# Computational optimisation of a nanobody against the sulfurtransferase TusA

The target was TusA, a sulfurtransferase from Actinomycetes, and the binder was a nanobody; residues are numbered sequentially along each chain as shown.

Target sequence: MSAPGPGVALELDCRGRMCPLPVIDLARALPDLEVGQVVAVVADDVAARVDVPAWCRMRRQEYVGEDAAPDGVPRYLVRRTS

Starting nanobody: QVQLVESGGGSVQAGGSLRLSCAASGNTSSIKYYGWFRQAPGKEREGVAALIPFIDMAYYADSVKGRFTVSLDNAKNTVYLQMNSLKPEDTALYYCAATDEYIGGDGLREEDYAYWGQGTQVTVSA

Modelled complex:
């Protein structure tokens, strides 16, 4: 599990996990964050690019955006708002 | 163990609508995915829709996107498949399925499901 980086409280390494598994991991982890904190979901399944923002809309959480892990794998950034 | 009972099948003219129901009983709190599958005469059974209650997300086969909607009534442990704009190609025996494991993928692969209903027939006339 790599270090989360500045402004990220938790990083979930979901490499090799097909959707919906990264979203399930996110949903399990989010209650453990404080409101305002950001979790990063590292996922190489391209479906996560659609599914993570969609889940955030349905659960009324903030989808912050996408960046990349050092190996180029996308990171999807989610802020707990409730 | 989980038991699934489908209902709501019938005959309808093209362009019409039907709502299928799947009543779940037994250890329903363990269910991670609900799925709807269908098998037309002479074809393999194919996934139609899947619902993951924990994240409240649904997945659909391309052939039904925009026309079919899966939903869950948790209080009744009942999964619905609302089928709109029906076409003769939608004629099939429709099955409700469930599994108690989180498995990668869109939930449209029949081999991922442990529990199956008996099926309900949907017939769409031209």
């Amino acid at each position: 599990m790599s270090a989360p980086g500045p402004g990220v409280a938790l990083e979930l390494d979901c490499r090799g996990r097909m959707c919906p598994l990264p979203v399930i991991d996110l949903a399990r982890a989010l209650p453990d964050l404080e409101v305002g904190q950001v979790v990063a979901v590292v996922a190489d399944d391209v479906a996560a690019r659609v599914d993570v923002p969609a889940w955030c809309r349905m659960r009324r959480q903030e989808y912050v955006g996408e960046d990349a892990a050092p190996d180029g794998v996308p990171r999807y950034l989610v802020r707990r708002t409730s | 163990q989980v038991q699934l009972v489908e209902s709501g099948g019938g005959s309808v003219q093209a362009g019409g609508s039907l709502r299928l129901s799947c009543a779940a009983s037994g250890n329903t709190s363990s269910i991670k995915y609900y799925g709807w599958f269908r098998q037309a005469p002479g074809k393999e059974r194919e996934g139609v829709a899947a619902l993951i209650p924990f994240i409240d997300m649904a997945y659909y086969a391309d052939s039904v996107k925009g026309r079919f909607t899966v939903s869950l009534d948790n209080a009744k442990n009942t999964v619905y498949l609302q089928m709109n704009s029906l076409k003769p190609e939608d004629t099939a025996l429709y099955y409700c399925a469930a599994t108690d494991e989180y498995i990668g993928g869109d939930g449209l692969r029949e081999e991922d499901y442990a529990y199956w209903g008996q099926g309900t027939q949907v017939t769409v006339s031209a």

All structures, and every gain, loss or neutral effect reported here, are computational estimates, not measurements.

## 1. Step 1: P53I/Y59H

The P53I/Y59H variant's predicted binding to the target fell far below that of the current lead, the starting design. Both residues lie in CDR2. Y59 had packed against the target's P20 and D51 and hydrogen-bonded to D51, while P53 only grazed R59. With both mutations, the model found no reliable placement. Histidine is smaller than tyrosine and lacks its phenol, which may have cost the D51 contact, but the pair was not separated. The lead was unchanged.

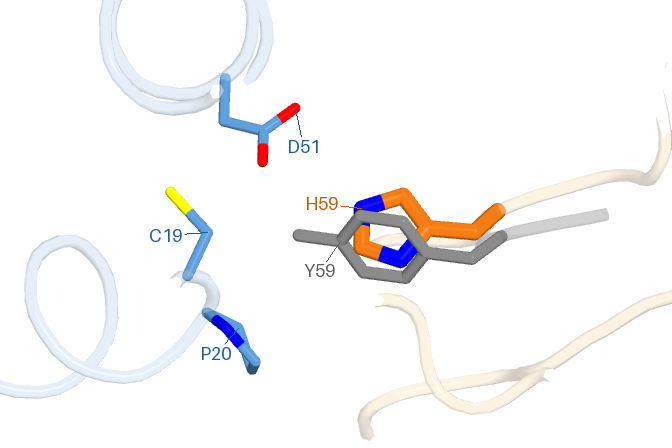
Close-up of Y59H beside the target's C19, P20 and D51, with the old side chain in gray, the new one in orange and the target in blue. In every panel, a dashed line is a polar contact in that particular model; some don't hold up in repeat predictions, and the text doesn't count them.

## 2. Step 2: I52V/G104S

Relative to the current lead, I52V/G104S probably bound about the same, according to the prediction. In CDR2, V52 still packed on the target's P20 and also reached I24. In CDR3, G104 had made only slight contact with M18, C19 and L21; the S104 side chain hydrogen-bonded to the backbone of M18. Y59 lost its packing on D51, so gains and losses may have offset each other. Neither mutation was carried forward.

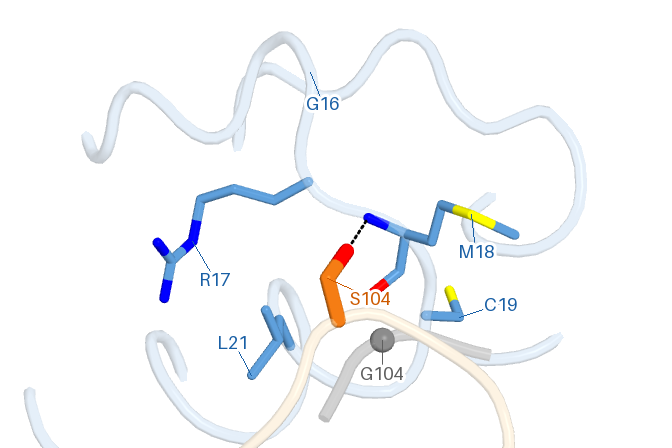
Close-up of G104S near the target's G16, R17, M18, C19 and L21.

## 3. Step 3: F54R/D106W

With F54R/D106W in place, the binder plausibly bound the target far worse, by prediction. F54, in CDR2, had packed on the target's I24, A27 and R28, and its backbone had hydrogen-bonded to R59. D106, in CDR3, had no steady partner. The variant gave no dependable pose. Placing a positive arginine where the lead had an aromatic ring, next to the target's R28, probably invited repulsion, though D106W may have contributed. The lead stayed as it was.

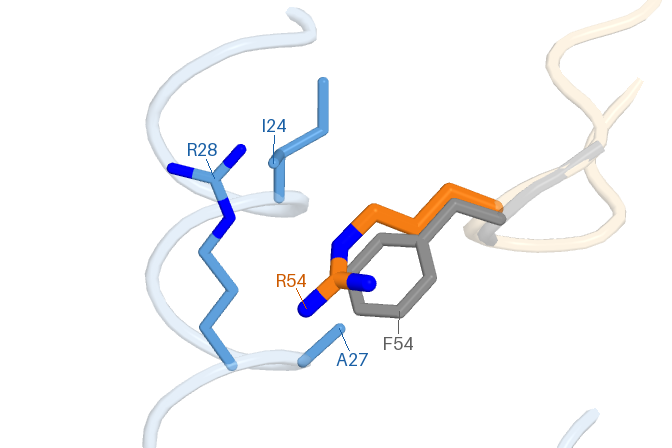
Close-up of F54R beside the target's I24, A27 and R28.

## 4. Step 4: Y102D/G104E

The Y102D/G104E variant's predicted binding to the target outperformed that of the current lead. Both positions are in CDR3. Y102 had packed on the target's I24 and R28; D102 instead formed a salt bridge with R28. G104 had offered little contact, whereas E104 formed a salt bridge with R17 and packed on L21. I52 also gained packing on I24, although G105 lost its backbone hydrogen bond with C19. Two acids facing two arginines is a plausible source of the gain, but the mutations were not tested singly. Both were carried forward.

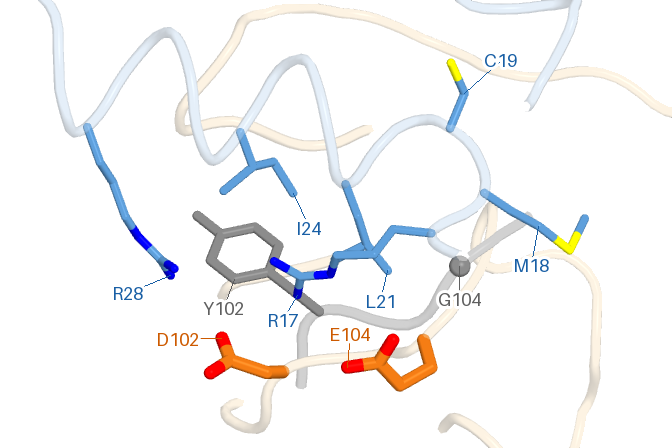
Close-up of Y102D and G104E with the target's R17, M18, C19, L21, I24 and R28.

## 5. Step 5: I52V/E104G

Relative to the current lead, I52V/E104G probably bound worse, according to the prediction. V52 kept the packing of I52 on the target's P20 and I24. The visible change was in CDR3, where restoring glycine at 104 removed the salt bridge with R17 and the packing on L21, leaving only faint contact with M18, C19 and L21. Loss of the charge pair is the likelier explanation, since V52 preserved its contacts. D102 remained in the lead, as did I52 and E104.

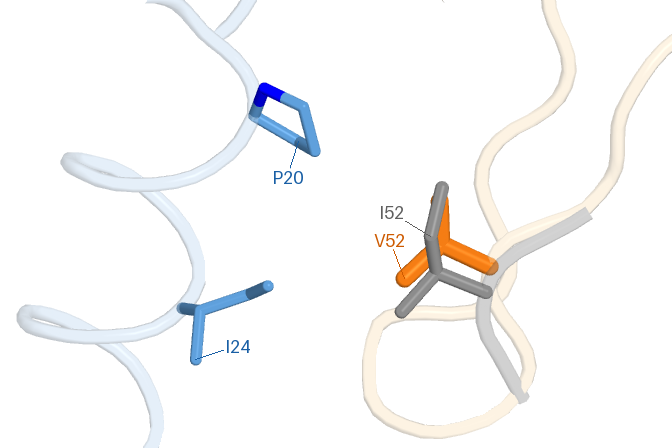
Close-up of I52V beside the target's P20 and I24.

## 6. Step 6: I52F/I55S

With I52F/I55S in place, the binder plausibly bound the target far worse, by prediction. Both CDR2 isoleucines had packed on nonpolar target residues: I52 on P20 and I24, I55 on V23, I24 and W55. The model could not place the variant with confidence. Serine is small and polar, a poor replacement for isoleucine on such a surface, but the bulkier F52 may also have interfered. Neither was kept.

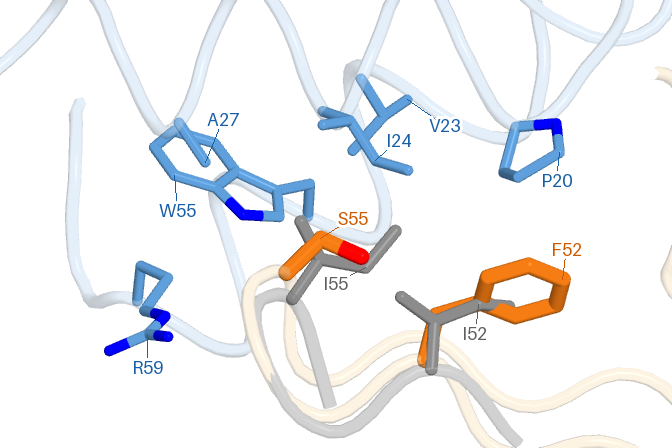
Close-up of I52F and I55S near the target's P20, V23, I24, A27, W55 and R59.

## 7. Step 7: D56F/I103L

The D56F/I103L variant's predicted binding to the target underperformed that of the current lead. D56, in CDR2, had only skirted the target's M58 and R59; F56 packed on R59. In CDR3, L103 made the same marginal contact with L21 as I103 had. Meanwhile, the backbone of F54 lost its hydrogen bond to R59. That loss may have outweighed the new packing, but the mutations' separate effects are unknown. The lead was retained.

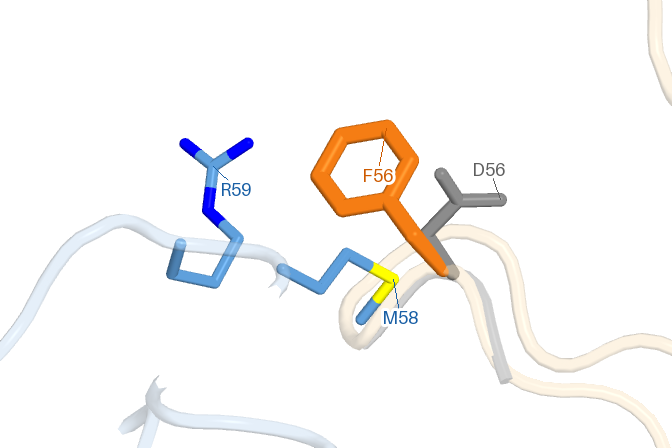
Close-up of D56F beside the target's M58 and R59.

## 8. Step 8: Y33D/Y59G

Relative to the current lead, Y33D/Y59G probably bound far worse, according to the prediction. Y33, in CDR1, had packed on the target's P20; Y59, in CDR2, had packed on C19, P20 and D51 and hydrogen-bonded to D51. Neither replacement held a steady contact. D56 gained a salt bridge with R59, but E104 lost its own with R17. Removing two aromatic side chains probably stripped away much of the packing around P20. Both tyrosines stayed in the lead.

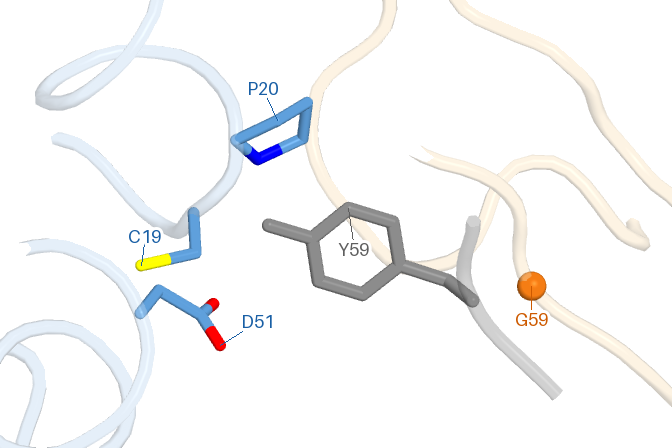
Close-up of Y59G near the target's C19, P20 and D51.

## 9. Step 9: Y33N/F54M

With Y33N/F54M in place, the binder plausibly bound the target far worse, by prediction. N33 lost the packing of Y33 on the target's P20. M54 kept its packing on A27 and R28 and its backbone hydrogen bond to R59, but not the packing on I24. E104 exchanged its salt bridge with R17 for contacts with M18. Asparagine's small, polar side chain suits a proline surface poorly, a likely part of the loss. The lead did not change.

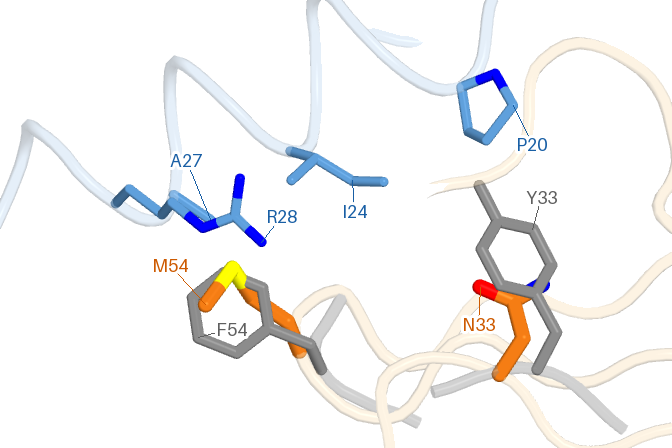
Close-up of Y33N and F54M with the target's P20, I24, A27 and R28.

## 10. Step 10: Y33F/P53R

The Y33F/P53R variant's predicted binding to the target fell far short of that of the current lead. Y33 had packed on the target's P20, and P53 had only brushed R59. No trustworthy pose emerged for the variant. Phenylalanine keeps tyrosine's ring, so a more likely problem is the positive R53 near the target's R59; with both changed at once, this remains tentative. Neither mutation was adopted.

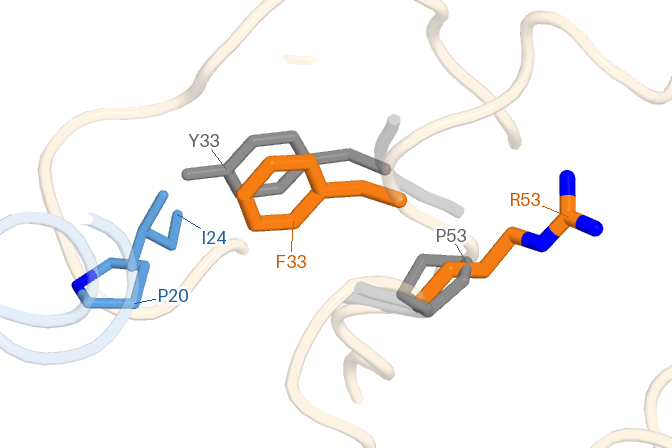
Close-up of Y33F and P53R near the target's P20 and I24.

## 11. Step 11: D56E/E104R

Relative to the current lead, D56E/E104R probably bound far worse, according to the prediction. E56 packed on the target's M58, and the backbone of I55 gained a hydrogen bond to W55. In CDR3, however, R104 lost both the salt bridge with R17 and the packing on L21, keeping only loose contact with G16, M18 and L21. Exchanging an acid for a base beside R17 probably turned attraction into repulsion. E104 and D56 remained.

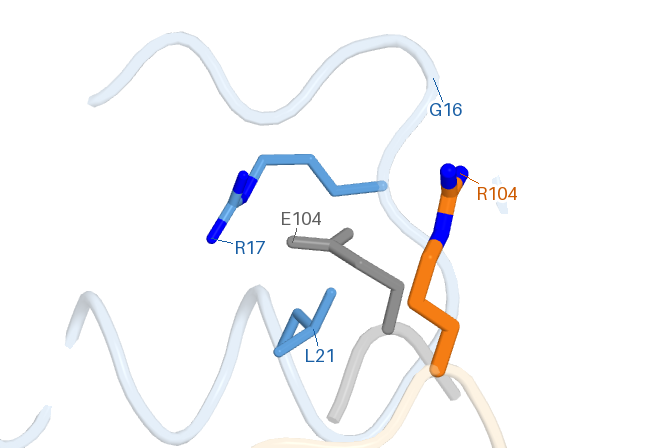
Close-up of E104R beside the target's G16, R17 and L21.

## 12. Step 12: Y33F/M57G

With Y33F/M57G in place, the binder plausibly bound the target far worse, by prediction. M57, in CDR2, had packed on the target's D51, W55 and M58, and Y33 on P20. The variant had no confidently modelled interface. Glycine has no side chain with which to fill the space left by methionine, a probable contributor, though Y33F was present too. The lead was left intact.

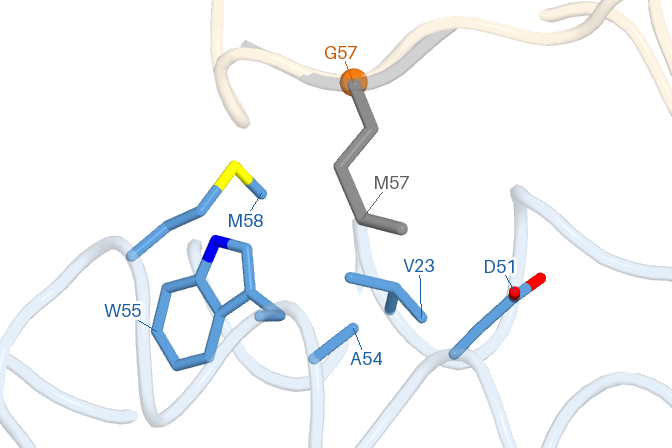
Close-up of M57G with the target's V23, D51, A54, W55 and M58.

## 13. Step 13: I55G/G105L

The I55G/G105L variant's predicted binding to the target was far weaker than that of the current lead. I55 had packed on the target's V23, I24 and W55; G105, in CDR3, had lain in light contact with C19, P20 and L21. The model did not converge on a credible pose. G55 lacks the nonpolar side chain that covered those residues, while L105 adds bulk at a close approach; either could have been responsible. Neither was retained.

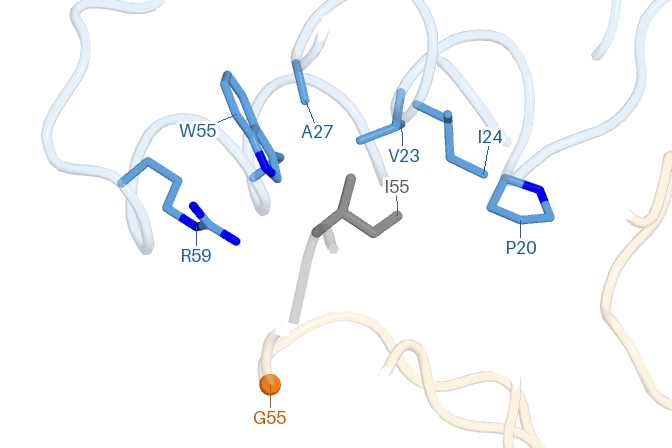
Close-up of I55G, laid onto the earlier design's pose, near the target's P20, V23, I24, A27, W55 and R59.

## 14. Step 14: I52M/I55H

Relative to the current lead, I52M/I55H probably bound far worse, according to the prediction. The mutations replaced I52, which packed on the target's P20 and I24, and I55, which packed on V23, I24 and W55. Again, the interface could not be placed reliably. Histidine is more polar than isoleucine and probably fits this nonpolar patch less well, but the contribution of M52 was not isolated. Both isoleucines stayed.

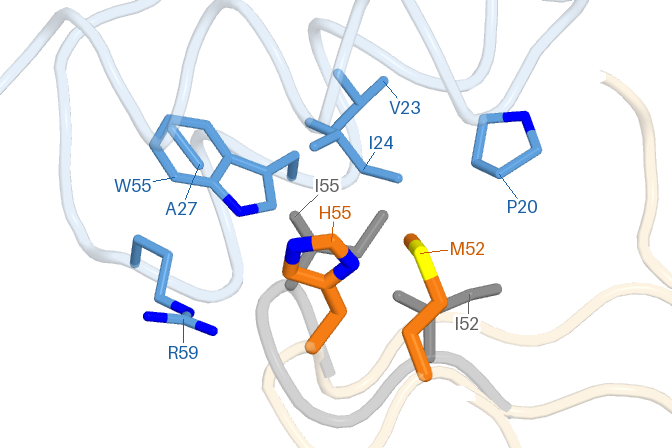
Close-up of I52M and I55H, laid onto the earlier design's pose, near the target's P20, V23, I24, A27, W55 and R59.

## 15. Step 15: E104Y/D106I

With E104Y/D106I in place, the binder plausibly bound the target far worse, by prediction. Y104 held no steady contact, so the salt bridge with the target's R17 and the packing on L21 disappeared. I106 kept the same faint contact with C19 and P20 as D106, and I52 no longer packed on I24. Tyrosine carries no negative charge to pair with R17, which probably mattered. The lead was unchanged.

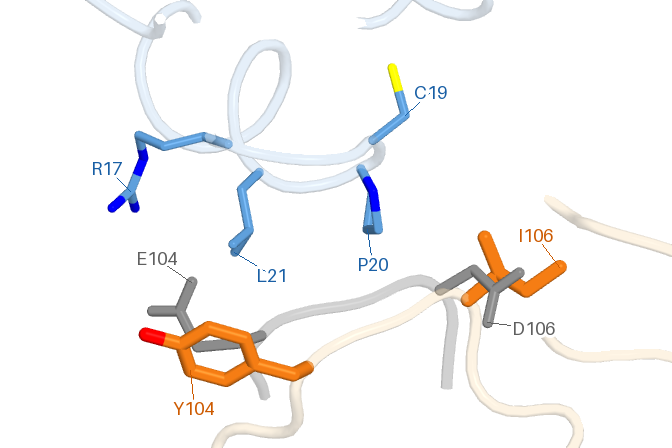
Close-up of E104Y and D106I with the target's R17, C19, P20 and L21.

## 16. Step 16: Y33V/P53W

The Y33V/P53W variant's predicted binding to the target was far below that of the current lead. V33 lost the packing on the target's P20, and W53 found no stable partner. E104 again gave up its salt bridge with R17 and settled against M18, while D102 packed on L21. Valine is nonpolar but smaller than tyrosine and has no ring, so it probably could not cover P20 in the same way. Neither mutation was carried forward.

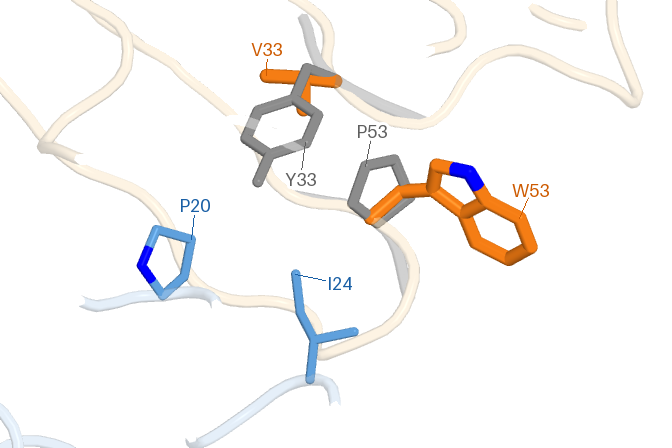
Close-up of Y33V and P53W near the target's P20 and I24.

## 17. Step 17: Y33F/I103F

Relative to the current lead, Y33F/I103F probably bound worse, according to the prediction. F33 preserved the packing on the target's P20, and F103 touched P20 and L21 only lightly. Elsewhere, E104 lost its salt bridge with R17 and I52 its packing on I24, while G105 regained a backbone hydrogen bond with C19. The lost charge pair may account for the decline, though which mutation disturbed it is unclear. Y33 and I103 were kept.

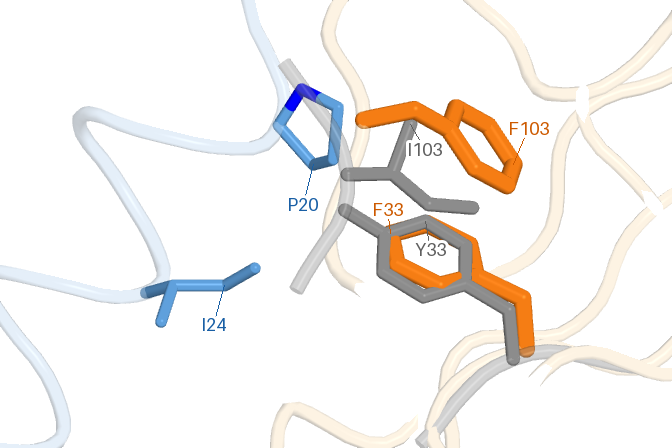
Close-up of Y33F and I103F beside the target's P20 and I24.

## 18. Step 18: F54L/D56G

With F54L/D56G in place, the binder plausibly bound the target better, by prediction. L54 kept the packing on the target's A27 and R28 and the backbone hydrogen bond to R59, but lost the packing on I24. G56 touched M58 and R59 as lightly as D56 had. These contacts do not explain the improvement, and the two mutations were not separated. Both were carried forward, joining D102 and E104.

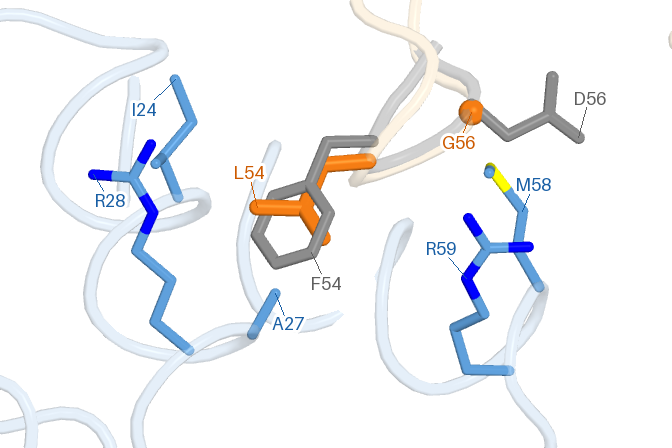
Close-up of F54L and D56G with the target's I24, A27, R28, M58 and R59.

## 19. Step 19: L54M/G105P

The L54M/G105P variant's predicted binding to the target fell far below that of the current lead. L54 had packed on the target's A27 and R28, with its backbone hydrogen-bonded to R59; G105 had lightly touched C19, P20 and L21. No firm pose was recovered. Proline restricts the backbone much more than glycine does, which may have disturbed CDR3, but M54 cannot be excluded. Neither mutation was adopted.

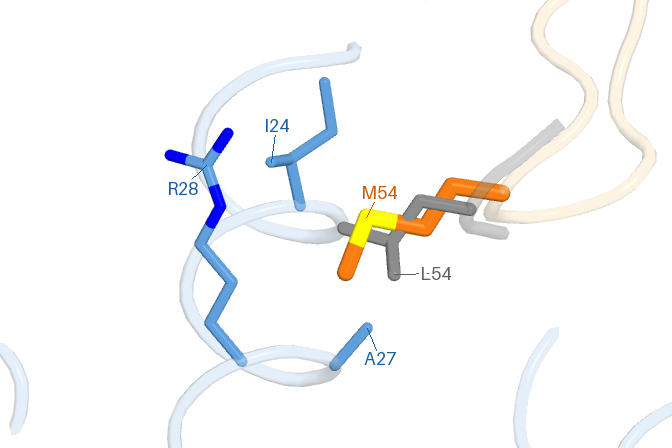
Close-up of L54M beside the target's I24, A27 and R28.

## The final design

The best design was therefore the lead from step 18, carrying F54L, D56G, Y102D and G104E. It was predicted to bind far better than the starting design, with moderate confidence in its modelled interface.

Final nanobody: QVQLVESGGGSVQAGGSLRLSCAASGNTSSIKYYGWFRQAPGKEREGVAALIPLIGMAYYADSVKGRFTVSLDNAKNTVYLQMNSLKPEDTALYYCAATDEDIEGDGLREEDYAYWGQGTQVTVSA

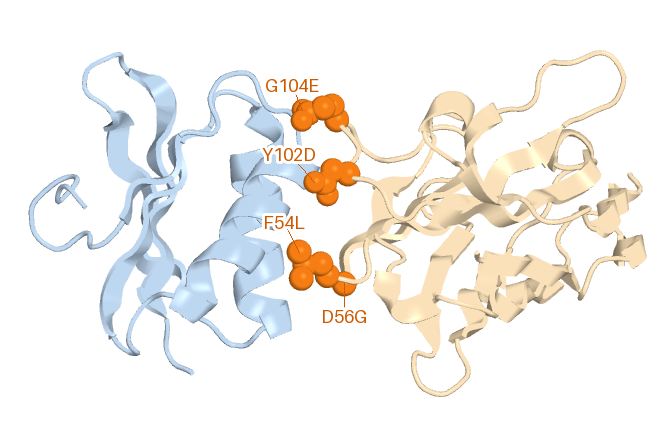
The whole final complex, with the target in pale blue, the binder in pale orange and the side chains that differ from the start as orange spheres.

## What this target wants from a binder

The predictions favor a nonpolar CDR2 surface flanked by aromatic and acidic side chains. I52 and I55 cover the target's P20, V23, I24 and W55. Valine at 52 kept its contacts, whereas serine, glycine and histidine at 55 all appeared in variants without a reliable pose. M57 packs on D51, W55 and M58, and its one replacement, glycine, also accompanied a lost pose.

At 54, leucine is favored, though its benefit was seen only alongside D56G. Arginine and methionine there came with large predicted losses, each time beside another mutation.

Tyrosine is the safest choice at 33 and 59. Small or polar replacements at 33 lost the contact with P20; phenylalanine could keep it, but no variant carrying it matched the lead. Y59 also offers a hydrogen bond to D51, and neither histidine nor glycine proved a workable substitute in the combinations tried.

In CDR3, acids at 102 and 104 can pair with the target's R28 and R17. The case is stronger at 104, where glycine, arginine and tyrosine all accompanied predicted losses once the acid was in place. Added positive charge near R17, R28 or R59 is best avoided; the binder's own K32 lies close to R28 and was never varied. Leucine or proline at G105 also looks risky, although neither was tested alone.